# Nanobody contacts with a phosphate transporter's substrate-binding protein

An isoleucine two residues from the C-terminus marks this site on a phosphate ABC transporter substrate-binding protein from Pseudomonadota. It lies in a strand that offers the nanobody both a hydrophobic surface and backbone hydrogen bonds. Every structure and binding outcome here is a computer prediction, not a measurement.

Target: MATIASAGSIAVITGADGKGVGVSKDEIANIYLGNSSTYGNDITANPVDHSTGSATRKKFLKAVIGKSEQDFARHWSTRRFSGRGNPPKQLSGDSAVKRWVAENPDAIGYIDGKSMDKTVKLLLIIP

Starting nanobody: QVQLQESGGGLVQAGGSLRLSCAASGRISSEITIGWFRQAPGKEREFVATIRWSDGSTYYTDSVKGRFTISRDNAKNTVYLQMNSLKPDDTAVYYCAAINGLYNGRLEEFLAQYWGQGTQVTVSS

The two are predicted to dock like this:
Amino acid sequence: MATIASAGSIAVITGADGKGVGVSKDEIANIYLGNSSTYGNDITANPVDHSTGSATRKKFLKAVIGKSEQDFARHWSTRRFSGRGNPPKQLSGDSAVKRWVAENPDAIGYIDGKSMDKTVKLLLIIP
Amino acid sequence: QVQLQESGGGLVQAGGSLRLSCAASGRISSEITIGWFRQAPGKEREFVATIRWSDGSTYYTDSVKGRFTISRDNAKNTVYLQMNSLKPDDTAVYYCAAINGLYNGRLEEFLAQYWGQGTQVTVSS
């Protein structure tokens, strides 16, 4: 099984049969912030998140979205109050995220780069 | 979609030099990493070098360090592989490849998302 050499990298993923290509960091951030429900060539994106407090989540929020967990929670609290959606579903650990995106064609998620394997498709990798 | 087109391959004497080009077009993110693989006759395709588009960070396989230099020209959306001190063992089809993201280190073949058609490099003794 191939591994990504960089410790601490974040891999944004979809299912192995997913259509996603050409995703930018800004496109991913907009999806997780609820500003968009698509990326690339109008490919549907249903984001899943990690549990609050996880190291992987903190890295992802900082590196990709530029927010602390507190700021991300505040962002979604405001949007939910005004009826503008719900935050992404939370899953516990890289294995759960990989399984979810493999089983749900429109899902995107993120994992530690060390967890990358051929069961999922890479959309973006950030150190 | 990103499209990659290699050029610059050919026949060269051992000890000589050759520069390969990889022109990238389509939807190119500033966070792309572009590199080179090569496949010698009867062998598996192997990693050669990468360059991160955003900051120019490079990584090389050991057998080409000191002889090959990967570089980029942002204005032309082109990556170059300058190959010096060529050896017969460098004979291969050279493929340009890319991954979306700020990749570090040796790029695994299965992670590369975009591939060119390849350009032949032949180094005669």

Numbering runs sequentially along each chain, without an antibody scheme. The nanobody's CDR3 lies along target strand L122 to I126 and reaches the loops around G22 and M116. In CDR1, R27 and E31 form salt bridges with target E27 and K25. Each trial modifies the baseline, the best nanobody so far.

## Trial 1: E108->P

E108, in CDR3, only grazes target T3. Versus the baseline, the variant is predicted to be the stronger binder, and it becomes the baseline. P108 rests against T3. Its ring may steady the loop while offering a nonpolar surface to the threonine methyl group.

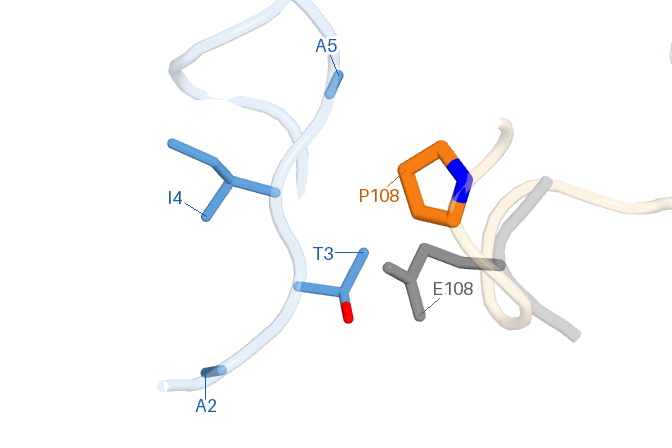
E108->P beside target T3 and I4, with the old side chain gray, the new one orange and target residues blue. In every panel, a dashed line is a polar contact in that particular model; some don't hold up in repeat predictions, and the text doesn't count them.

## Trial 2: L102->F and L111->I

In CDR3, L102 shares a backbone hydrogen bond with target I125 and touches I126 and P127, while L111 meets target M116. The variant is expected to bind much less tightly, so the baseline stands. No reliable complex emerges. Both replacements stay hydrophobic, which suggests a problem of shape at one or both positions.

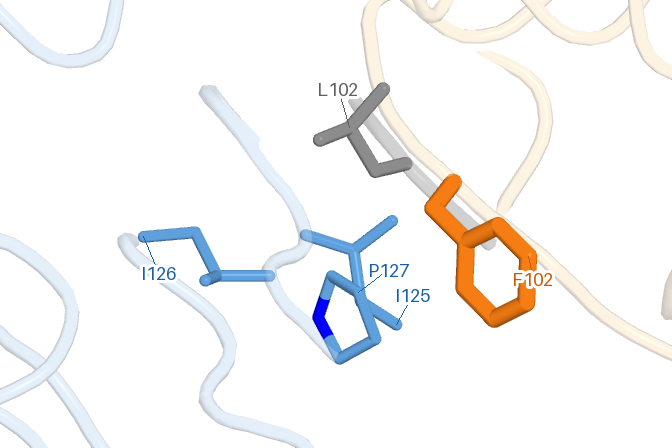
L102->F near target I125, I126 and P127.

## Trial 3: G101->Y, F110->L and L111->M

G101 brushes target L124 and I125, F110 lies against target D117 and K118, and L111 contacts target M116. Together the replacements sharply impair predicted binding and are dropped. The variant's placement is uncertain. Tyrosine may crowd the strand where glycine fits, though the other replacements could also be responsible.

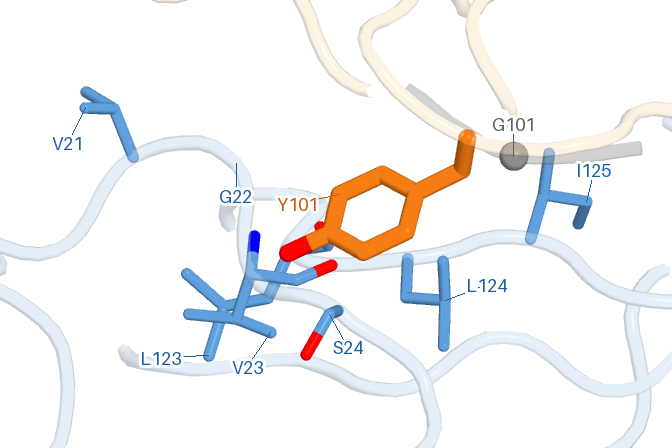
G101->Y near target V23, L124 and I125, with the variant overlaid on the earlier pose.

## Trial 4: E31->D, G101->S and F110->L

In the baseline, E31 touches target S24 and K25 and hydrogen bonds to the K25 backbone. G101 skims the target strand, and F110 covers target D117 and K118. This combination greatly reduces computed binding and is not kept. It has no dependable pose. Losing the glycine or the aromatic ring, both shared with trial 3, is a plausible cause.

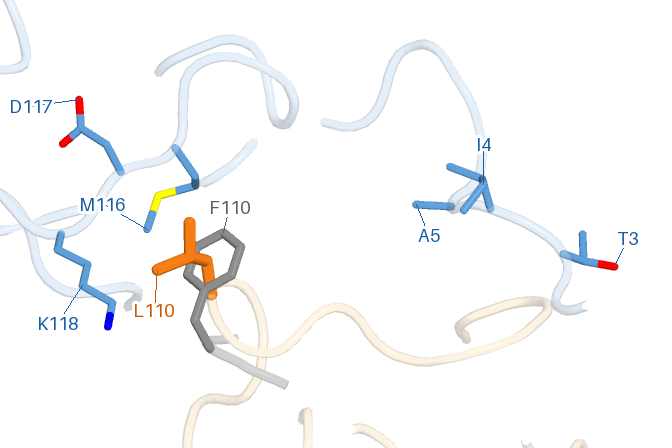
F110->L near target M116, D117 and K118.

## Trial 5: E31->F, G101->K and F110->H

The same positions change, facing target K25, the strand and the D117 loop respectively. The variant is predicted to be a far weaker binder, leaving the baseline unchanged. Its arrangement on the target is unresolved. Position 101 may have little room for a side chain, but every replacement there also comes with one at 110.

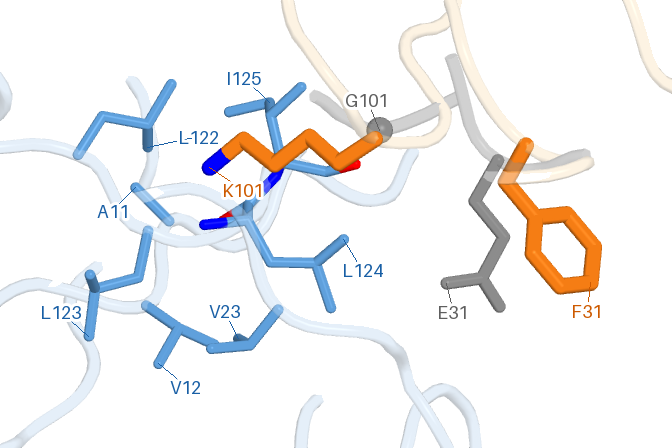
E31->F and G101->K with target V23 and L122 to I125, the variant overlaid on the earlier pose.

## Trial 6: F110->Y

F110, against target D117 and K118, gains only a hydroxyl. The variant is expected to bind far less tightly and is set aside. No trustworthy pose is available to explain this. The hydroxyl may be hard to accommodate with the rest of CDR3 as it stands.

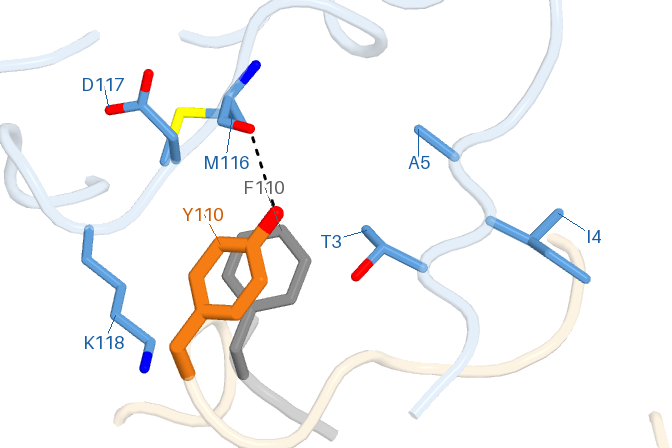
F110->Y beside target M116, D117 and K118.

## Trial 7: N100->D and Y114->F

N100 touches target G22 and hydrogen bonds to the backbone of V23, L123 and I125. Y114 has only slight contact with target V21 and G22. The pair severely impairs predicted binding, and the baseline holds. The complex is poorly defined. Aspartate cannot donate side-chain hydrogen bonds as asparagine does, and its charge may sit badly among backbone carbonyls. The lost tyrosine hydroxyl could also matter.

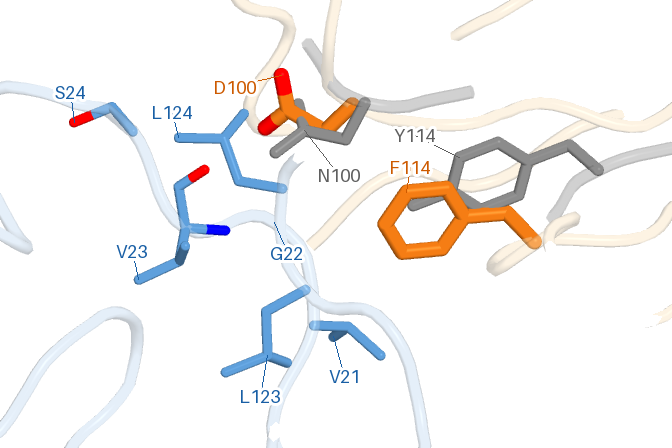
N100->D and Y114->F near target G22, V23 and L123.

## Trial 8: Y103->H and F110->N

Y103 leans on target S6 and I125, and F110 on target D117 and K118. These replacements strongly reduce computed binding and are discarded. No convincing pose results. Both trade a large aromatic group for something smaller and more polar, probably giving up useful packing.

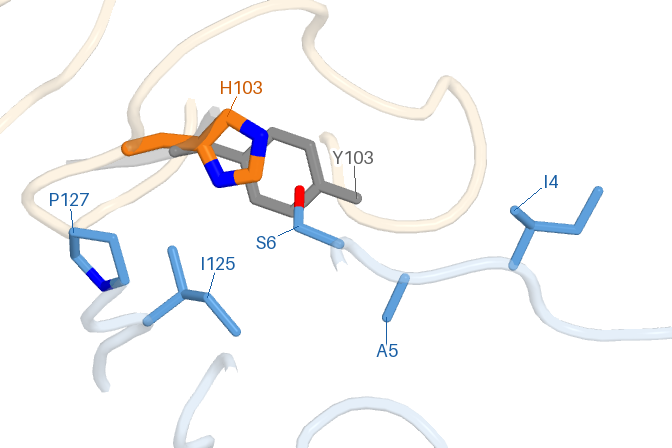
Y103->H near target S6, I125 and P127.

## Trial 9: N100->S, F110->Y and L111->F

N100 links target V23 to the strand, F110 meets target D117 and K118, and L111 touches target M116. This variant is predicted to be a much stronger binder and becomes the baseline.

S100 keeps the hydrogen bonds to target V23 and I125. It loses the one to L123, whose backbone now bonds to the nanobody's Q113. Y110 adds a hydrogen bond to the target M116 backbone, and F111 spans M116 and L122. Meanwhile, nanobody E31 loses its bond to target K25, and I99 leaves target I125.

Because F110->Y alone fares poorly, its effect evidently depends on the other replacements. The smaller serine or larger phenylalanine may let the loop settle differently, but none of the three can take sole credit.

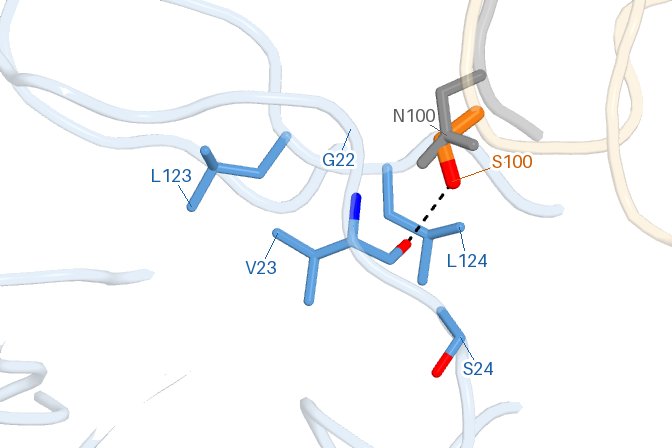
N100->S near target G22, V23 and L123.

## Trial 10: E31->D and T33->I

In CDR1, E31 now forms a salt bridge with target K25, while T33 makes no lasting target contact. The variant is expected to bind more tightly and is carried forward.

D31 touches target S24 and hydrogen bonds to the K25 backbone, while I33 stays off the target. CDR3 contacts shift too, with F111 reaching target A5 and L102 moving from target P127 to I126. The shorter acid may suit this backbone, or isoleucine may support the loops from within. The presence of D31 here suggests that trial 4 suffers from its other replacements.

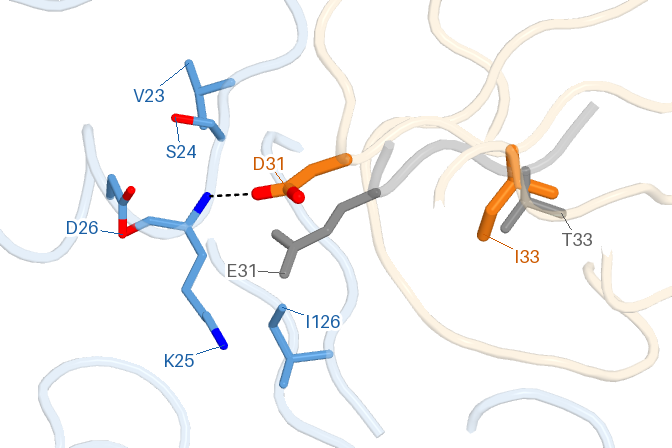
E31->D and T33->I with target S24, K25 and D26.

## Trial 11: S29->D, S100->D and F111->L

S29 grazes target S24. S100 bonds to the backbone of target V23 and I125, and F111 fits among target A5, M116, L122 and I125. The combination badly impairs predicted binding, so the baseline stays. The variant cannot be placed reliably. Aspartate at 100 again accompanies a loss, consistent with an unwelcome buried charge, although shrinking F111 might suffice.

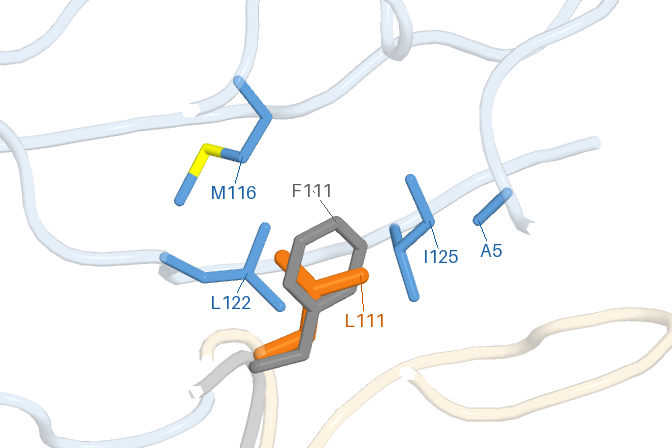
F111->L among target A5, M116, L122 and I125, with the variant overlaid on the earlier pose.

## Trial 12: I28->T, N104->H and R106->A

Neither I28 in CDR1 nor N104 in CDR3 contacts the target consistently, while R106 rests on target I4. Together the replacements boost computed binding, giving a new baseline. T28 and H104 remain off the target, and A106 just brushes target T3. Nanobody Q113 gains contact with target V21 and G22. The benefit may come indirectly through loop shape, since the replaced residues' own contacts do not explain it.

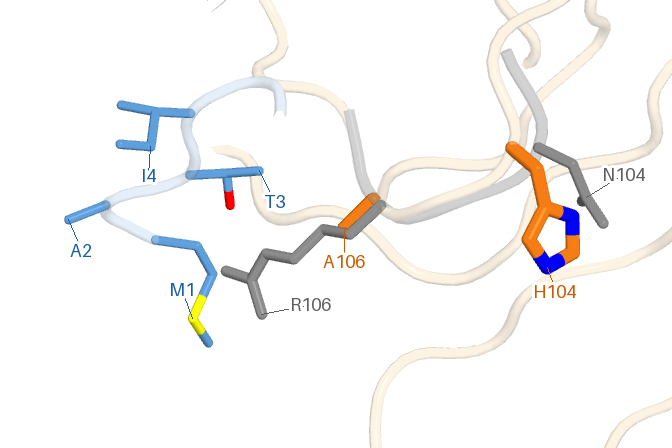
R106->A and N104->H near target T3 and I4.

## Trial 13: F111->L

F111 occupies the hydrophobic patch formed by target A5, M116, L122 and I125. The variant is predicted to be a far weaker binder and is not retained. The nanobody adopts a different pose, with L111 touching target G113, M116 and I125 but missing A5 and L122. Leucine seems too small to span the patch, which could also account for trial 11.

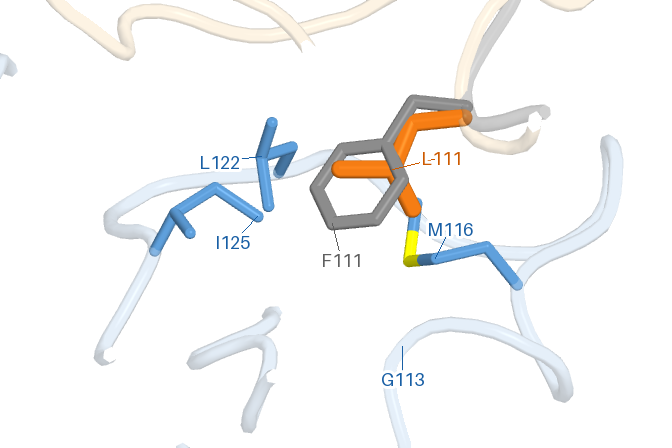
F111->L near target G113, M116, L122 and I125, with the old binder overlaid on the new pose.

## Trial 14: L107->V

L107 makes only glancing contact with target T3. The variant is expected to bind much less tightly, and the baseline remains. V107 grazes T3 just as lightly, yet nanobody D31 loses its contacts with target S24 and K25. Local contacts do not explain the loss. Valine's branching near the backbone may reshape CDR3 and shift the nanobody.

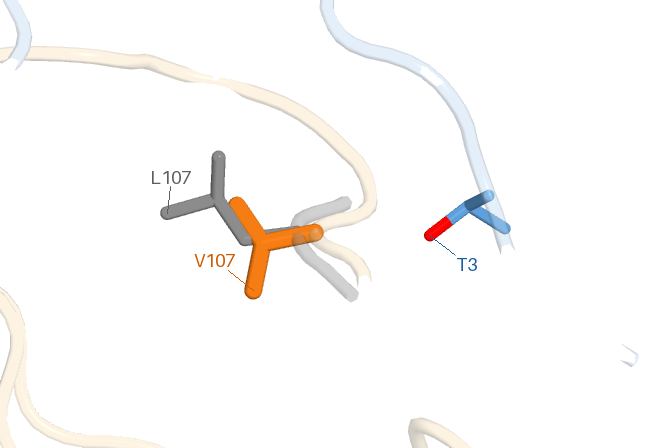
L107->V beside target T3.

## Trial 15: Q113->F

Q113 lies along target G20, V21 and G22 and hydrogen bonds to the backbone of L122 and L123. The replacement greatly impairs predicted binding and is rejected. No credible pose is found. Phenylalanine has no polar side-chain group, so it probably leaves backbone partners unsatisfied while crowding them.

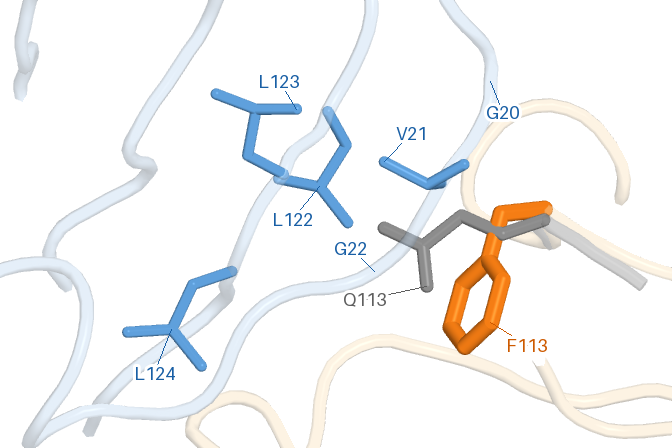
Q113->F near target G20 to G22, L122 and L123, with the variant overlaid on the earlier pose.

## What the predictions favor

The best design comes from trial 12 and also carries the replacements from trials 1, 9 and 10. Its modelled interface is confident, and its predicted binding is far better than the starting nanobody's.

Final nanobody: QVQLQESGGGLVQAGGSLRLSCAASGRTSSDIIIGWFRQAPGKEREFVATIRWSDGSTYYTDSVKGRFTISRDNAKNTVYLQMNSLKPDDTAVYYCAAISGLYHGALPEYFAQYWGQGTQVTVSS

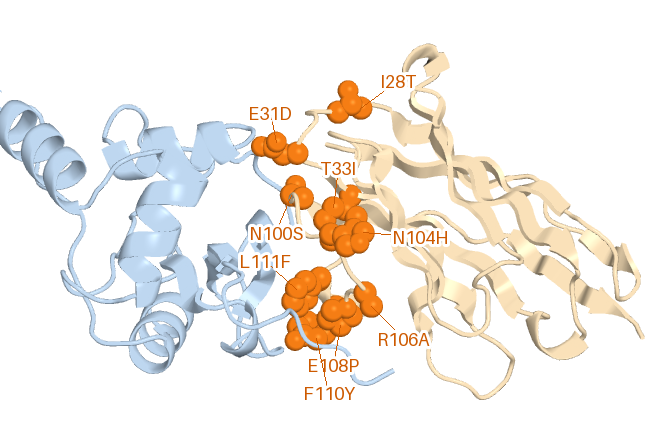
The final complex, with the target pale blue, the binder pale orange and side chains that differ from the start as orange spheres.

The predictions favor a CDR3 that follows the target's last strand, with S100 and L102 making backbone hydrogen bonds to target I125. Uncharged polar side chains suit the exposed backbone nearby: S100 at target V23 and Q113 at target L122 and L123. In CDR1, D31 reaches the target K25 backbone.

Aromatic residues supply much of the packing. F111 spans target A5, M116, L122 and I125, while Y103 covers target A5, S9 and I125 and bonds to the S6 backbone. Y114 meets target V21 and G22. Y110 suits target M116 to K118, but is favored only alongside S100 and F111. Proline at 108 suits target T3.

Single replacements argue against leucine at 111, valine at 107 and phenylalanine at 113. With less certainty, since they appear only in combinations, the predictions also disfavor aspartate at 100, side chains at 101 and smaller residues at 103 and 110.